# Substitutions in a nanobody directed at a methyltransferase domain-containing protein

The target is a methyltransferase domain-containing protein from Bacteria candidate phyla.

Target sequence: MIEKNIKKDWSEYYELTKNKPPSKLLIKALSYVKNKGKAVDIGGGGLKDTRYLLAEGFDVAVIDSSELMAKEAEKITSDKLHYFVVSFDRFNFPESTFNIANAQFSLSFNPPATFDDVFRNIKNSLVEGGIFCGQLFGVRDEWKDKPNMIFHTKEQVGKLFSDMEIIYFREEEKDDKTANGTPKHWHVFHIIARRP

Starting nanobody, numbered sequentially like the target: EVQLLESGGGLVQPGGSLRLSCAASGRLSSRTILAWFRQAPGKERELVSEIFREGVIDYADSVKGRFTISRDNSKNTLYLQMNSLKPEDTAVYYCNAFMRRGSDLLQYWGQGTLVTVSS

Modelled complex:
């Protein structure tokens, strides 16, 4: 009974998001990518960004802890797609491999205890000149007290990117809706950064 | 340490044009991200346009094709050319600068300039 309702909610979320256009931040970030080689899509969900990256000519590794991502990935016929149903802390990020790391609304769902290691691994997985793009939730986000999520101050974000070149930074704070229409106060940092 | 001062607002009829300026008191580097925001009565502040690294420019959908953002580094000034103005463009327009000092992420806001589009 509870299992049935939980599975329905997850399936409904993935169906709502899988046909959406690619993230605007990812499109902006691609203008800074010199070589369309390898990409990692961190928290790929319904694969809107993965499909975009494949269409742009990348070899794509996509990571998501949900089996629903794998079901969507199986619908894509491409030898350039590699999908992994795994938590971020258990993925073996190869060193100096990716030309772009895409993390759209995903990293703040990583548990605090492993976040710093995961983030370091993501940065180290970029080639020289490689691009990170994604968001981090701020400490004024309405979800700030939820367990197993991490939230940052602007000062903490600055420290996380201290060894990278920030190409784009926007702090956004607004009242809007979640994907399922629930009102929510958002506090979000949007970042594009280059590994020097 | 940087102060931003907007100017060029005023009353204009629909279809008219205005050019906003934002003069910076401190030196802006080539790495500075510059933006225009606006806040209409009763609404939240929204991004209008921005210039970021390597001259990449973005516009809100509602102003594309009508507004042009530019910067003049020799005058330390950001501009917004607003053409084909509509009553919906009525707002206080704010200049914003983002820059980095070490690990510090610094944002500066101007006091705003009022643009009123009305017959």
């Amino acid at each position: 009974m509870i299992e049935k309702n939980i599975k329905k909610d997850w399936s409904e979320y993935y169906e709502l998001t899988k046909n959406k256009p690619p993230s605007k931040l990812l499109i902006k970030a691609l203008s800074y990518v010199k070589n369309k080689g390898k990409a990692v899509d961190i928290g790929g969900g319904g694969l809107k960004d993965t499909r975009y990256l494949l269409a742009e000519g990348f070899d794509v590794a996509v990571i998501d802890s949900s089996e629903l991502m794998a079901k969507e990935a199986e619908k894509i016929t491409s030898d350039k797609l590699h999908y992994f149903v795994v938590s971020f802390d258990r993925f073996n990020f190869p060193e100096s491999t990716f030309n772009i790391a895409n993390a759209q609304f995903s990293l703040s769902f990583n548990p605090p205890a492993t976040f710093d290691d995961v983030f370091r691994n993501i940065k180290n997985s970029l080639v020289e000149g490689g691009i990170f793009c994604g968001q981090l939730f701020g400490v004024r986000d309405e979800w700030k007290d939820k367990p197993n999520m991490i939230f940052h101050t602007k000062e903490q974000v600055g420290k996380l990117f201290s060894d990278m070149e920030i190409i784009y930074f926007r702090e956004e704070e607004k009242d809007d809706k979640t994907a399922n229409g629930t009102p929510k106060h958002w506090h979000v940092f949007h970042i594009i950064a280059r590994r020097p | 340490e940087v102060q931003l001062l907007e100017s060029g607002g005023g009353l204009v009829q629909p279809g008219g044009s205005l050019r906003l300026s934002c003069a910076a008191s401190g030196r802006l580097s080539s790495r500075t991200i510059l933006a225009w925001f606006r806040q209409a009565p009763g609404k939240e502040r929204e991004l209008v346009s921005e210039i970021f690294r390597e001259g990449v420019i973005d516009y809100a959908d509602s102003v594309k094709g009508r507004f042009t953002i530019s910067r003049d580094n020799s005058k330390n000034t950001l501009y917004l050319q607003m053409n084909s103005l509509k009553p919906e463009d009525t707002a206080v327009y704010y200049c914003n600068a983002f820059m980095r000092r070490g690990s510090d992420l610094l944002q500066y806001w101007g006091q705003g300039t009022l643009v009123t589009v009305s017959s």

All structures and binding effects described here are computed predictions, not experimental measurements.

## 1. N96D/R100S

In the starting binder, N96 hydrogen-bonds to target R170, while R100 lies against target I166 and hydrogen-bonds to the backbone of G158, F161 and M164. Predicted binding after N96D/R100S is about unchanged, and the starting design remains the current lead.

D96 has no stable contact and S100 only grazes I166. Binder F98 now reaches I166, which may help offset the lost hydrogen bonds.

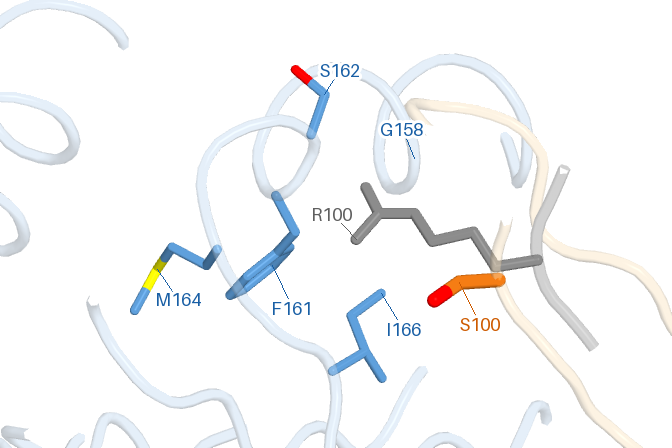
R100S with target G158, F161, M164 and I166, showing the old side chain in gray, the new one in orange and the target in blue. Only one of the repeated predictions is pictured each time, with dashes for its possible hydrogen bonds; the text follows the consensus of the predictions, so the two can differ.

## 2. R53N/L105D

Binder R53, in CDR2, forms a salt bridge with target E165 and touches Y32 and I167. Binder L105, in CDR3, rests on target K154, V157, G158 and F169. With R53N/L105D present, the binder's hold is predicted to loosen greatly.

The mutant cannot be placed reliably on the target, so its contacts are unknown. Putting a carboxylate on leucine's largely nonpolar patch is a plausible cause, although R53N may contribute.

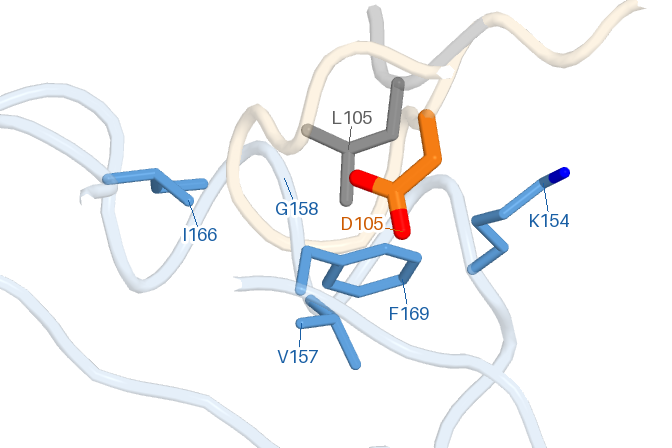
L105D, overlaid on the current lead's pose, with target K154, V157, G158 and F169.

## 3. R53Y/S103W

Aromatic rings replace binder R53, the partner of target E165, and binder S103, which touches target K159. In terms of predicted binding, R53Y/S103W is a step backward from the current lead.

Y53 keeps contact with target Y32 and I167 but trades the E165 salt bridge for a hydrogen bond. W103 lies against target S162 instead of K159. Either bulky ring may suit its site poorly.

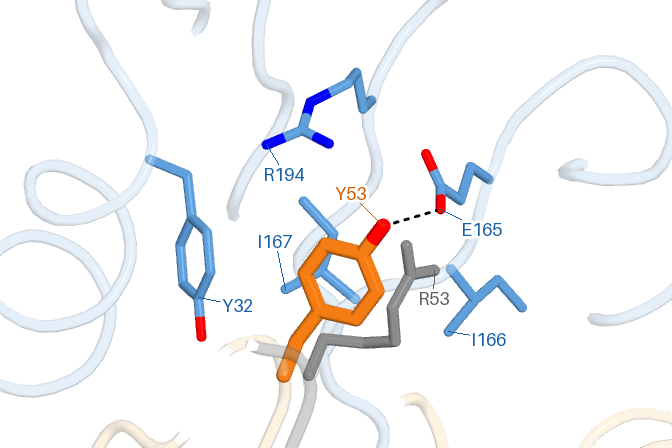
R53Y with target Y32, E165, I167 and R194.

## 4. R100E

This substitution reverses the charge of binder R100, which donates hydrogen bonds to the target backbone at G158, F161 and M164. The R100E mutant is expected to bind far worse.

E100 still touches target I166 but makes none of those bonds. Serine also lacks them and is tolerated in mutant 1, so the likelier problem is a negative charge facing carbonyl oxygens at the end of a target helix.

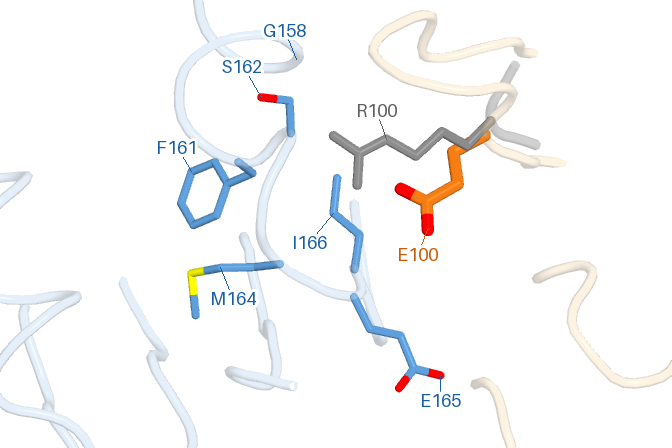
R100E with target G158, F161, M164 and I166.

## 5. V56G

V56G removes a binder CDR2 side chain that leans on target Y32. Modelled binding after the substitution is improved, and this mutant becomes the current lead.

G56 scarcely reaches Y32, but binder R53 gains a main-chain hydrogen bond with the backbone of target I167. Glycine may let the loop settle against the target strand, outweighing a closer approach of binder E54 to the like-charged target E165.

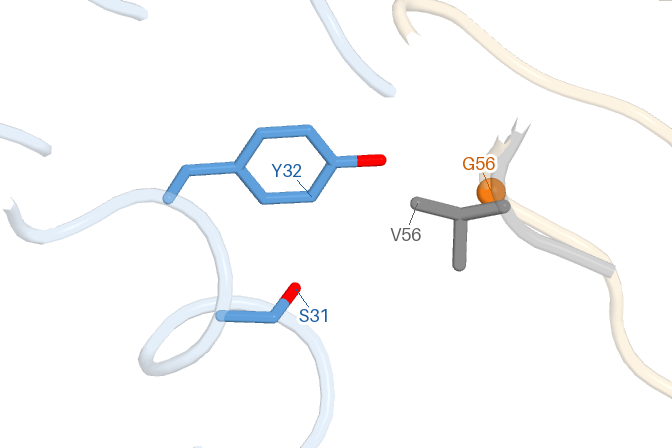
V56G with target S31 and Y32.

## 6. R100Q/Q107E

In the current lead, R100 bonds to the backbone of target F161 and M164, and Q107 hydrogen-bonds to target E171. Provided R100Q/Q107E is present, the binder's hold is predicted to tighten. Both substitutions join V56G in the current lead.

Q100 keeps both backbone bonds and adds one to target I166, plausibly because an amide can both donate and accept. E107 forms a salt bridge with target K154, despite lying near E171. Either substitution could account for the gain.

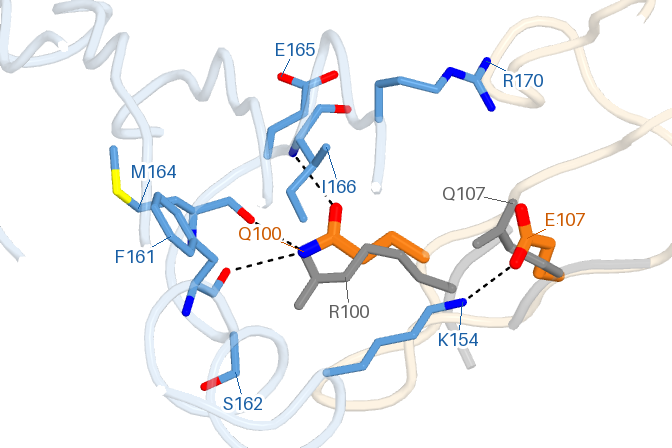
R100Q/Q107E with target K154, F161, M164 and I166.

## 7. R53F/S103W

Binder R53 now pairs with both target E165 and the I167 backbone, while binder S103 still touches target K159. For computed binding, R53F/S103W is a setback relative to the current lead.

F53 lies against E165 and I167 without the salt bridge or the I167 backbone bond, and binder E54 loses contact with target Y32. W103 again shifts to target S162. Because mutant 3 also combines S103W with a ring at position 53, the two effects remain entangled.

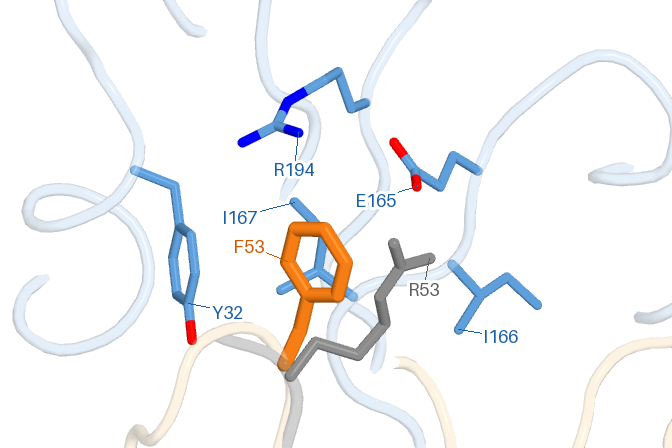
R53F with target Y32, E165, I167 and R194.

## 8. F52D

The ring of binder F52, here exchanged for aspartate, sits against target K28, Y32 and Y168. The F52D mutant is predicted to bind much worse.

D52 hydrogen-bonds to Y32 but reaches neither K28 nor Y168. Target Y168 also loses its contact with binder I33 and its hydrogen bond to binder E50. In this loop, aspartate apparently gives up the ring's packing without finding a charged partner.

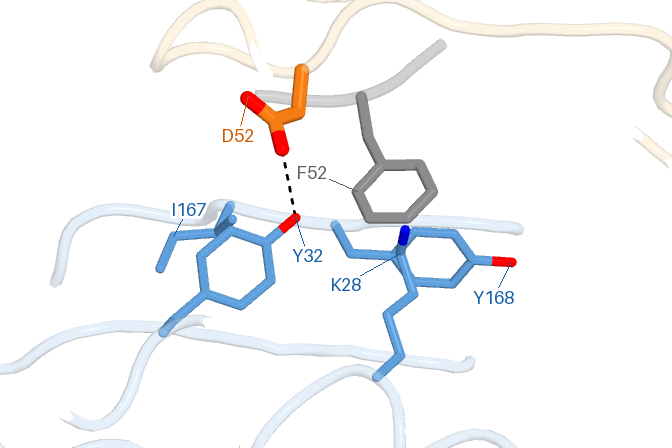
F52D with target K28, Y32, I167 and Y168.

## 9. F52L/D58G

This mutant alters two binder residues that meet target K28: F52, which also touches Y32 and Y168, and D58, which forms a salt bridge with the lysine. Predicted binding after F52L/D58G is sharply reduced.

L52 retains both tyrosines, but G58 has no lasting contact, so neither position engages K28. The binder's I33 contact and E50 hydrogen bond to target Y168 disappear again. Weaker attachment at K28 and Y168 probably underlies the loss, with neither substitution singled out.

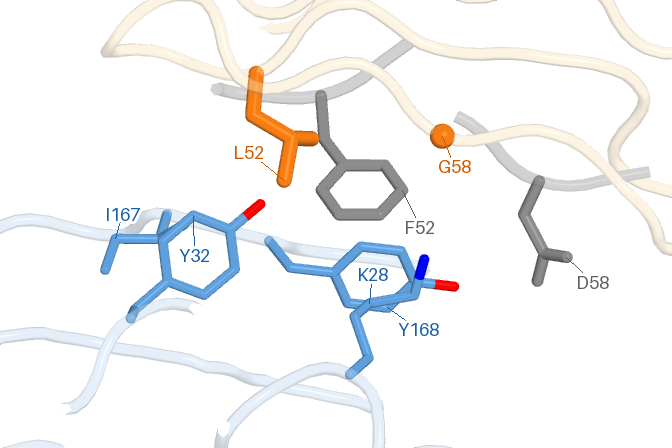
F52L/D58G with target K28, Y32 and Y168.

## 10. E54R

Binder E54 rests on target Y32 and forms a salt bridge with R194, although it is also near the acidic E165. With E54R in place, the binder's hold is expected to loosen greatly.

R54 pairs with E165, but leaves Y32 and brings positive charge close to R194. This suggests that R194 is the more valuable partner for this position.

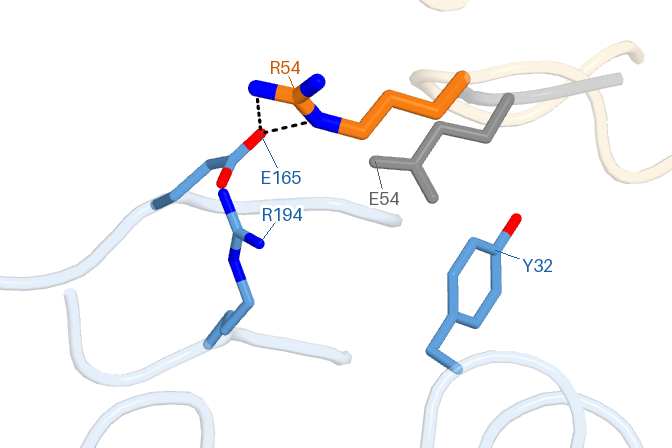
E54R with target Y32, E165 and R194.

## 11. D58S/Q100M

Binder D58 pairs with target K28, and binder Q100 bonds to the backbone of target F161, M164 and I166. In terms of predicted binding, D58S/Q100M is a large step backward.

S58 holds K28 by only a hydrogen bond, while M100 touches I166 without any backbone bonds. Both the lost charge pair and a nonpolar side chain over polar backbone may be costly.

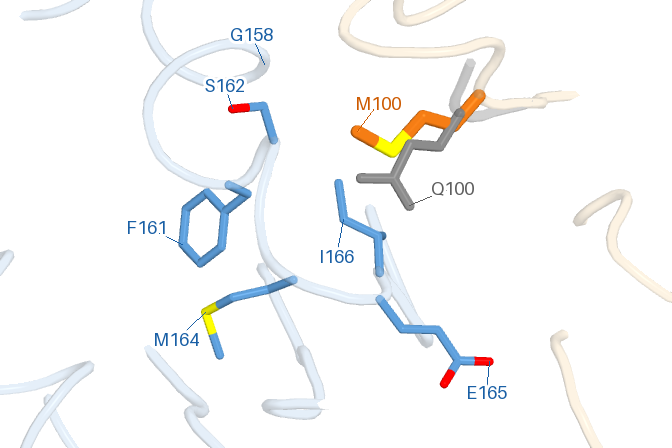
Q100M with target F161, M164 and I166.

## 12. F52D/R53T

Two adjacent binder residues change: F52, which contacts target K28, Y32 and Y168, and R53, which contacts target Y32, E165 and I167. The F52D/R53T mutant is predicted to bind better and becomes the current lead.

D52 now forms a salt bridge with K28, in place of binder E50, while hydrogen-bonding to Y32 and touching I167 and Y168. T53 gives up E165 but keeps the main-chain bond to I167 and adds a side-chain bond to that backbone. Mutant 8 differs only in lacking R53T, so threonine rescues F52D, perhaps by seating the loop where aspartate can reach K28.

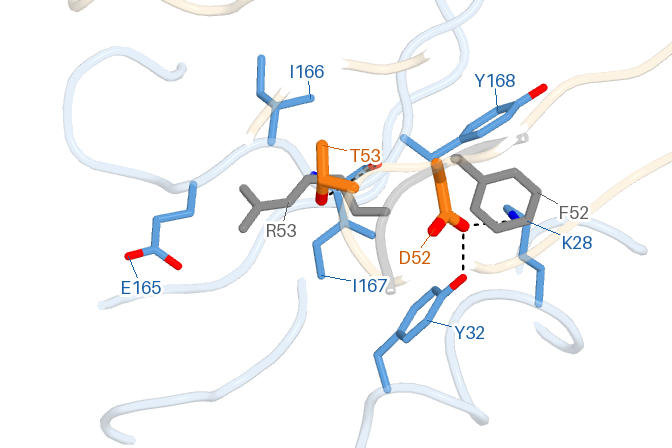
F52D/R53T with target K28, Y32, E165, I167 and Y168.

## 13. N96Y

In the current lead, N96 only brushes target R170. Computed binding after N96Y is reduced.

Y96 makes just a glancing contact with target F169. Meanwhile, binder F37 leaves target R170, and binder E50 loses its bonds to target Y168 and R170. The larger ring seems to disturb its neighbours more than new contacts elsewhere can repay.

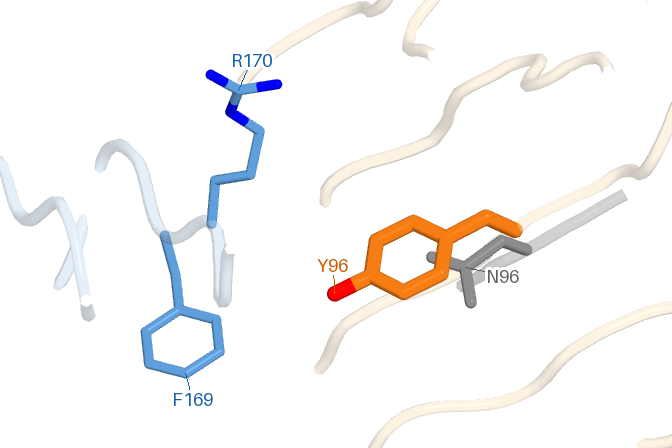
N96Y with target F169 and R170.

## 14. F98Y/L105H

Binder F98 and L105 both lie against target F169, and L105 also covers target K154, V157 and G158. With F98Y/L105H present, the binder's hold is predicted to loosen severely.

Y98 keeps its F169 contact. H105 gains hydrogen bonds to the backbone of K154 and G158 but loses V157. As in mutant 2, a polar residue may be ill suited to this patch, though the added hydroxyl of Y98 could also be responsible.

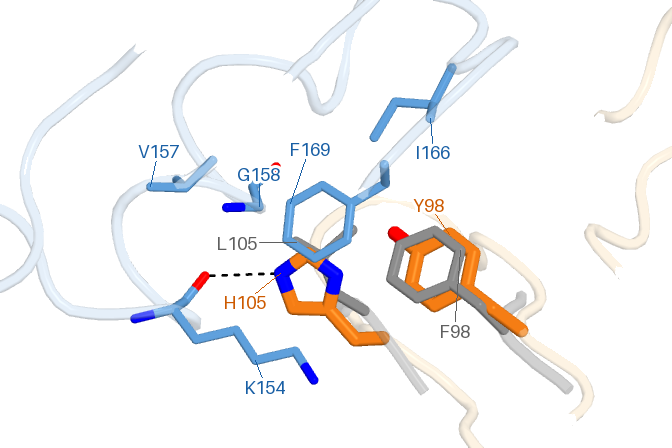
F98Y/L105H with target K154, V157, G158 and F169.

## 15. E50K

Binder E50 hydrogen-bonds to target Y168 and forms a salt bridge with R170. In modelled binding, E50K is a step backward from the current lead.

K50 still touches Y168 and bonds to the backbone of target F169, but both original bonds are gone. Binder F37 also leaves R170, and binder T53 loses its side-chain bond to target I167. An acid probably suits the neighbourhood of R170 better.

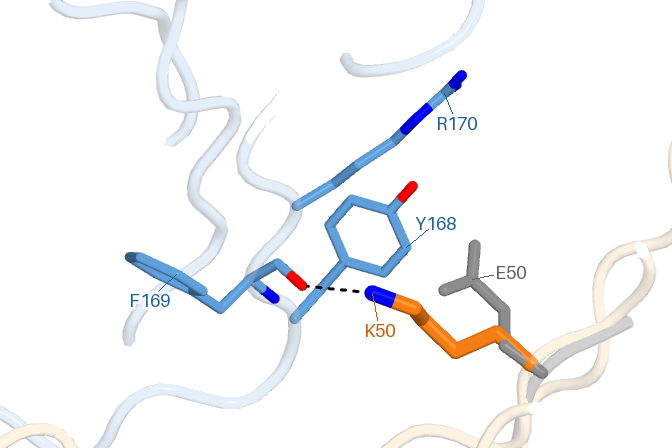
E50K with target Y168, F169 and R170.

## The resulting design and the target's preferences

The best design is mutant 12, which carries F52D/R53T/V56G/R100Q/Q107E and is predicted to bind far better than the starting nanobody.

Final sequence: EVQLLESGGGLVQPGGSLRLSCAASGRLSSRTILAWFRQAPGKERELVSEIDTEGGIDYADSVKGRFTISRDNSKNTLYLQMNSLKPEDTAVYYCNAFMQRGSDLLEYWGQGTLVTVSS

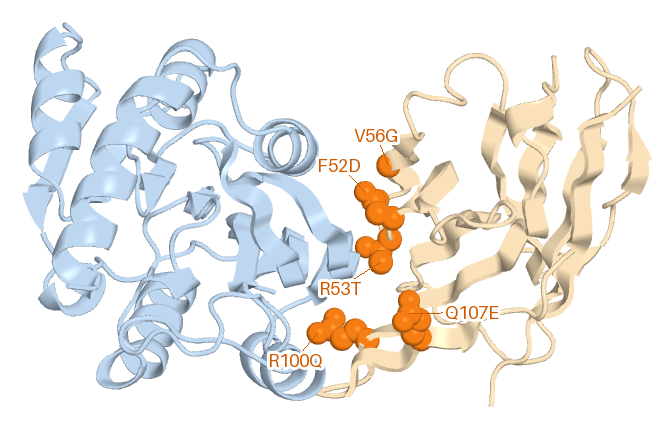
The final complex, with the target in pale blue, the binder in pale orange and the side chains that differ from the start as orange spheres.

The predictions favor a CDR2 loop hydrogen-bonded to the target strand at I167, with glycine at binder position 56 and threonine at 53. Aspartate at 52 is favored alongside that threonine, whereas phenylalanine is preferred beside R53. Acidic binder residues face the target's basic ones: E50 meets R170, D52 and D58 meet K28, E54 meets R194, and E107 meets K154.

In CDR3, the predictions favor nonpolar F98 and L105 over the patch around target F169, and a side chain such as glutamine at 100 that can bond to the target backbone. They disfavor positive charge at binder positions 50 and 54, negative charge at 100 and a bulky ring at 96. On the less direct evidence of paired substitutions, they also argue against polar residues at 105, loss of the acid at 58, and an aromatic residue at 53 combined with tryptophan at 103.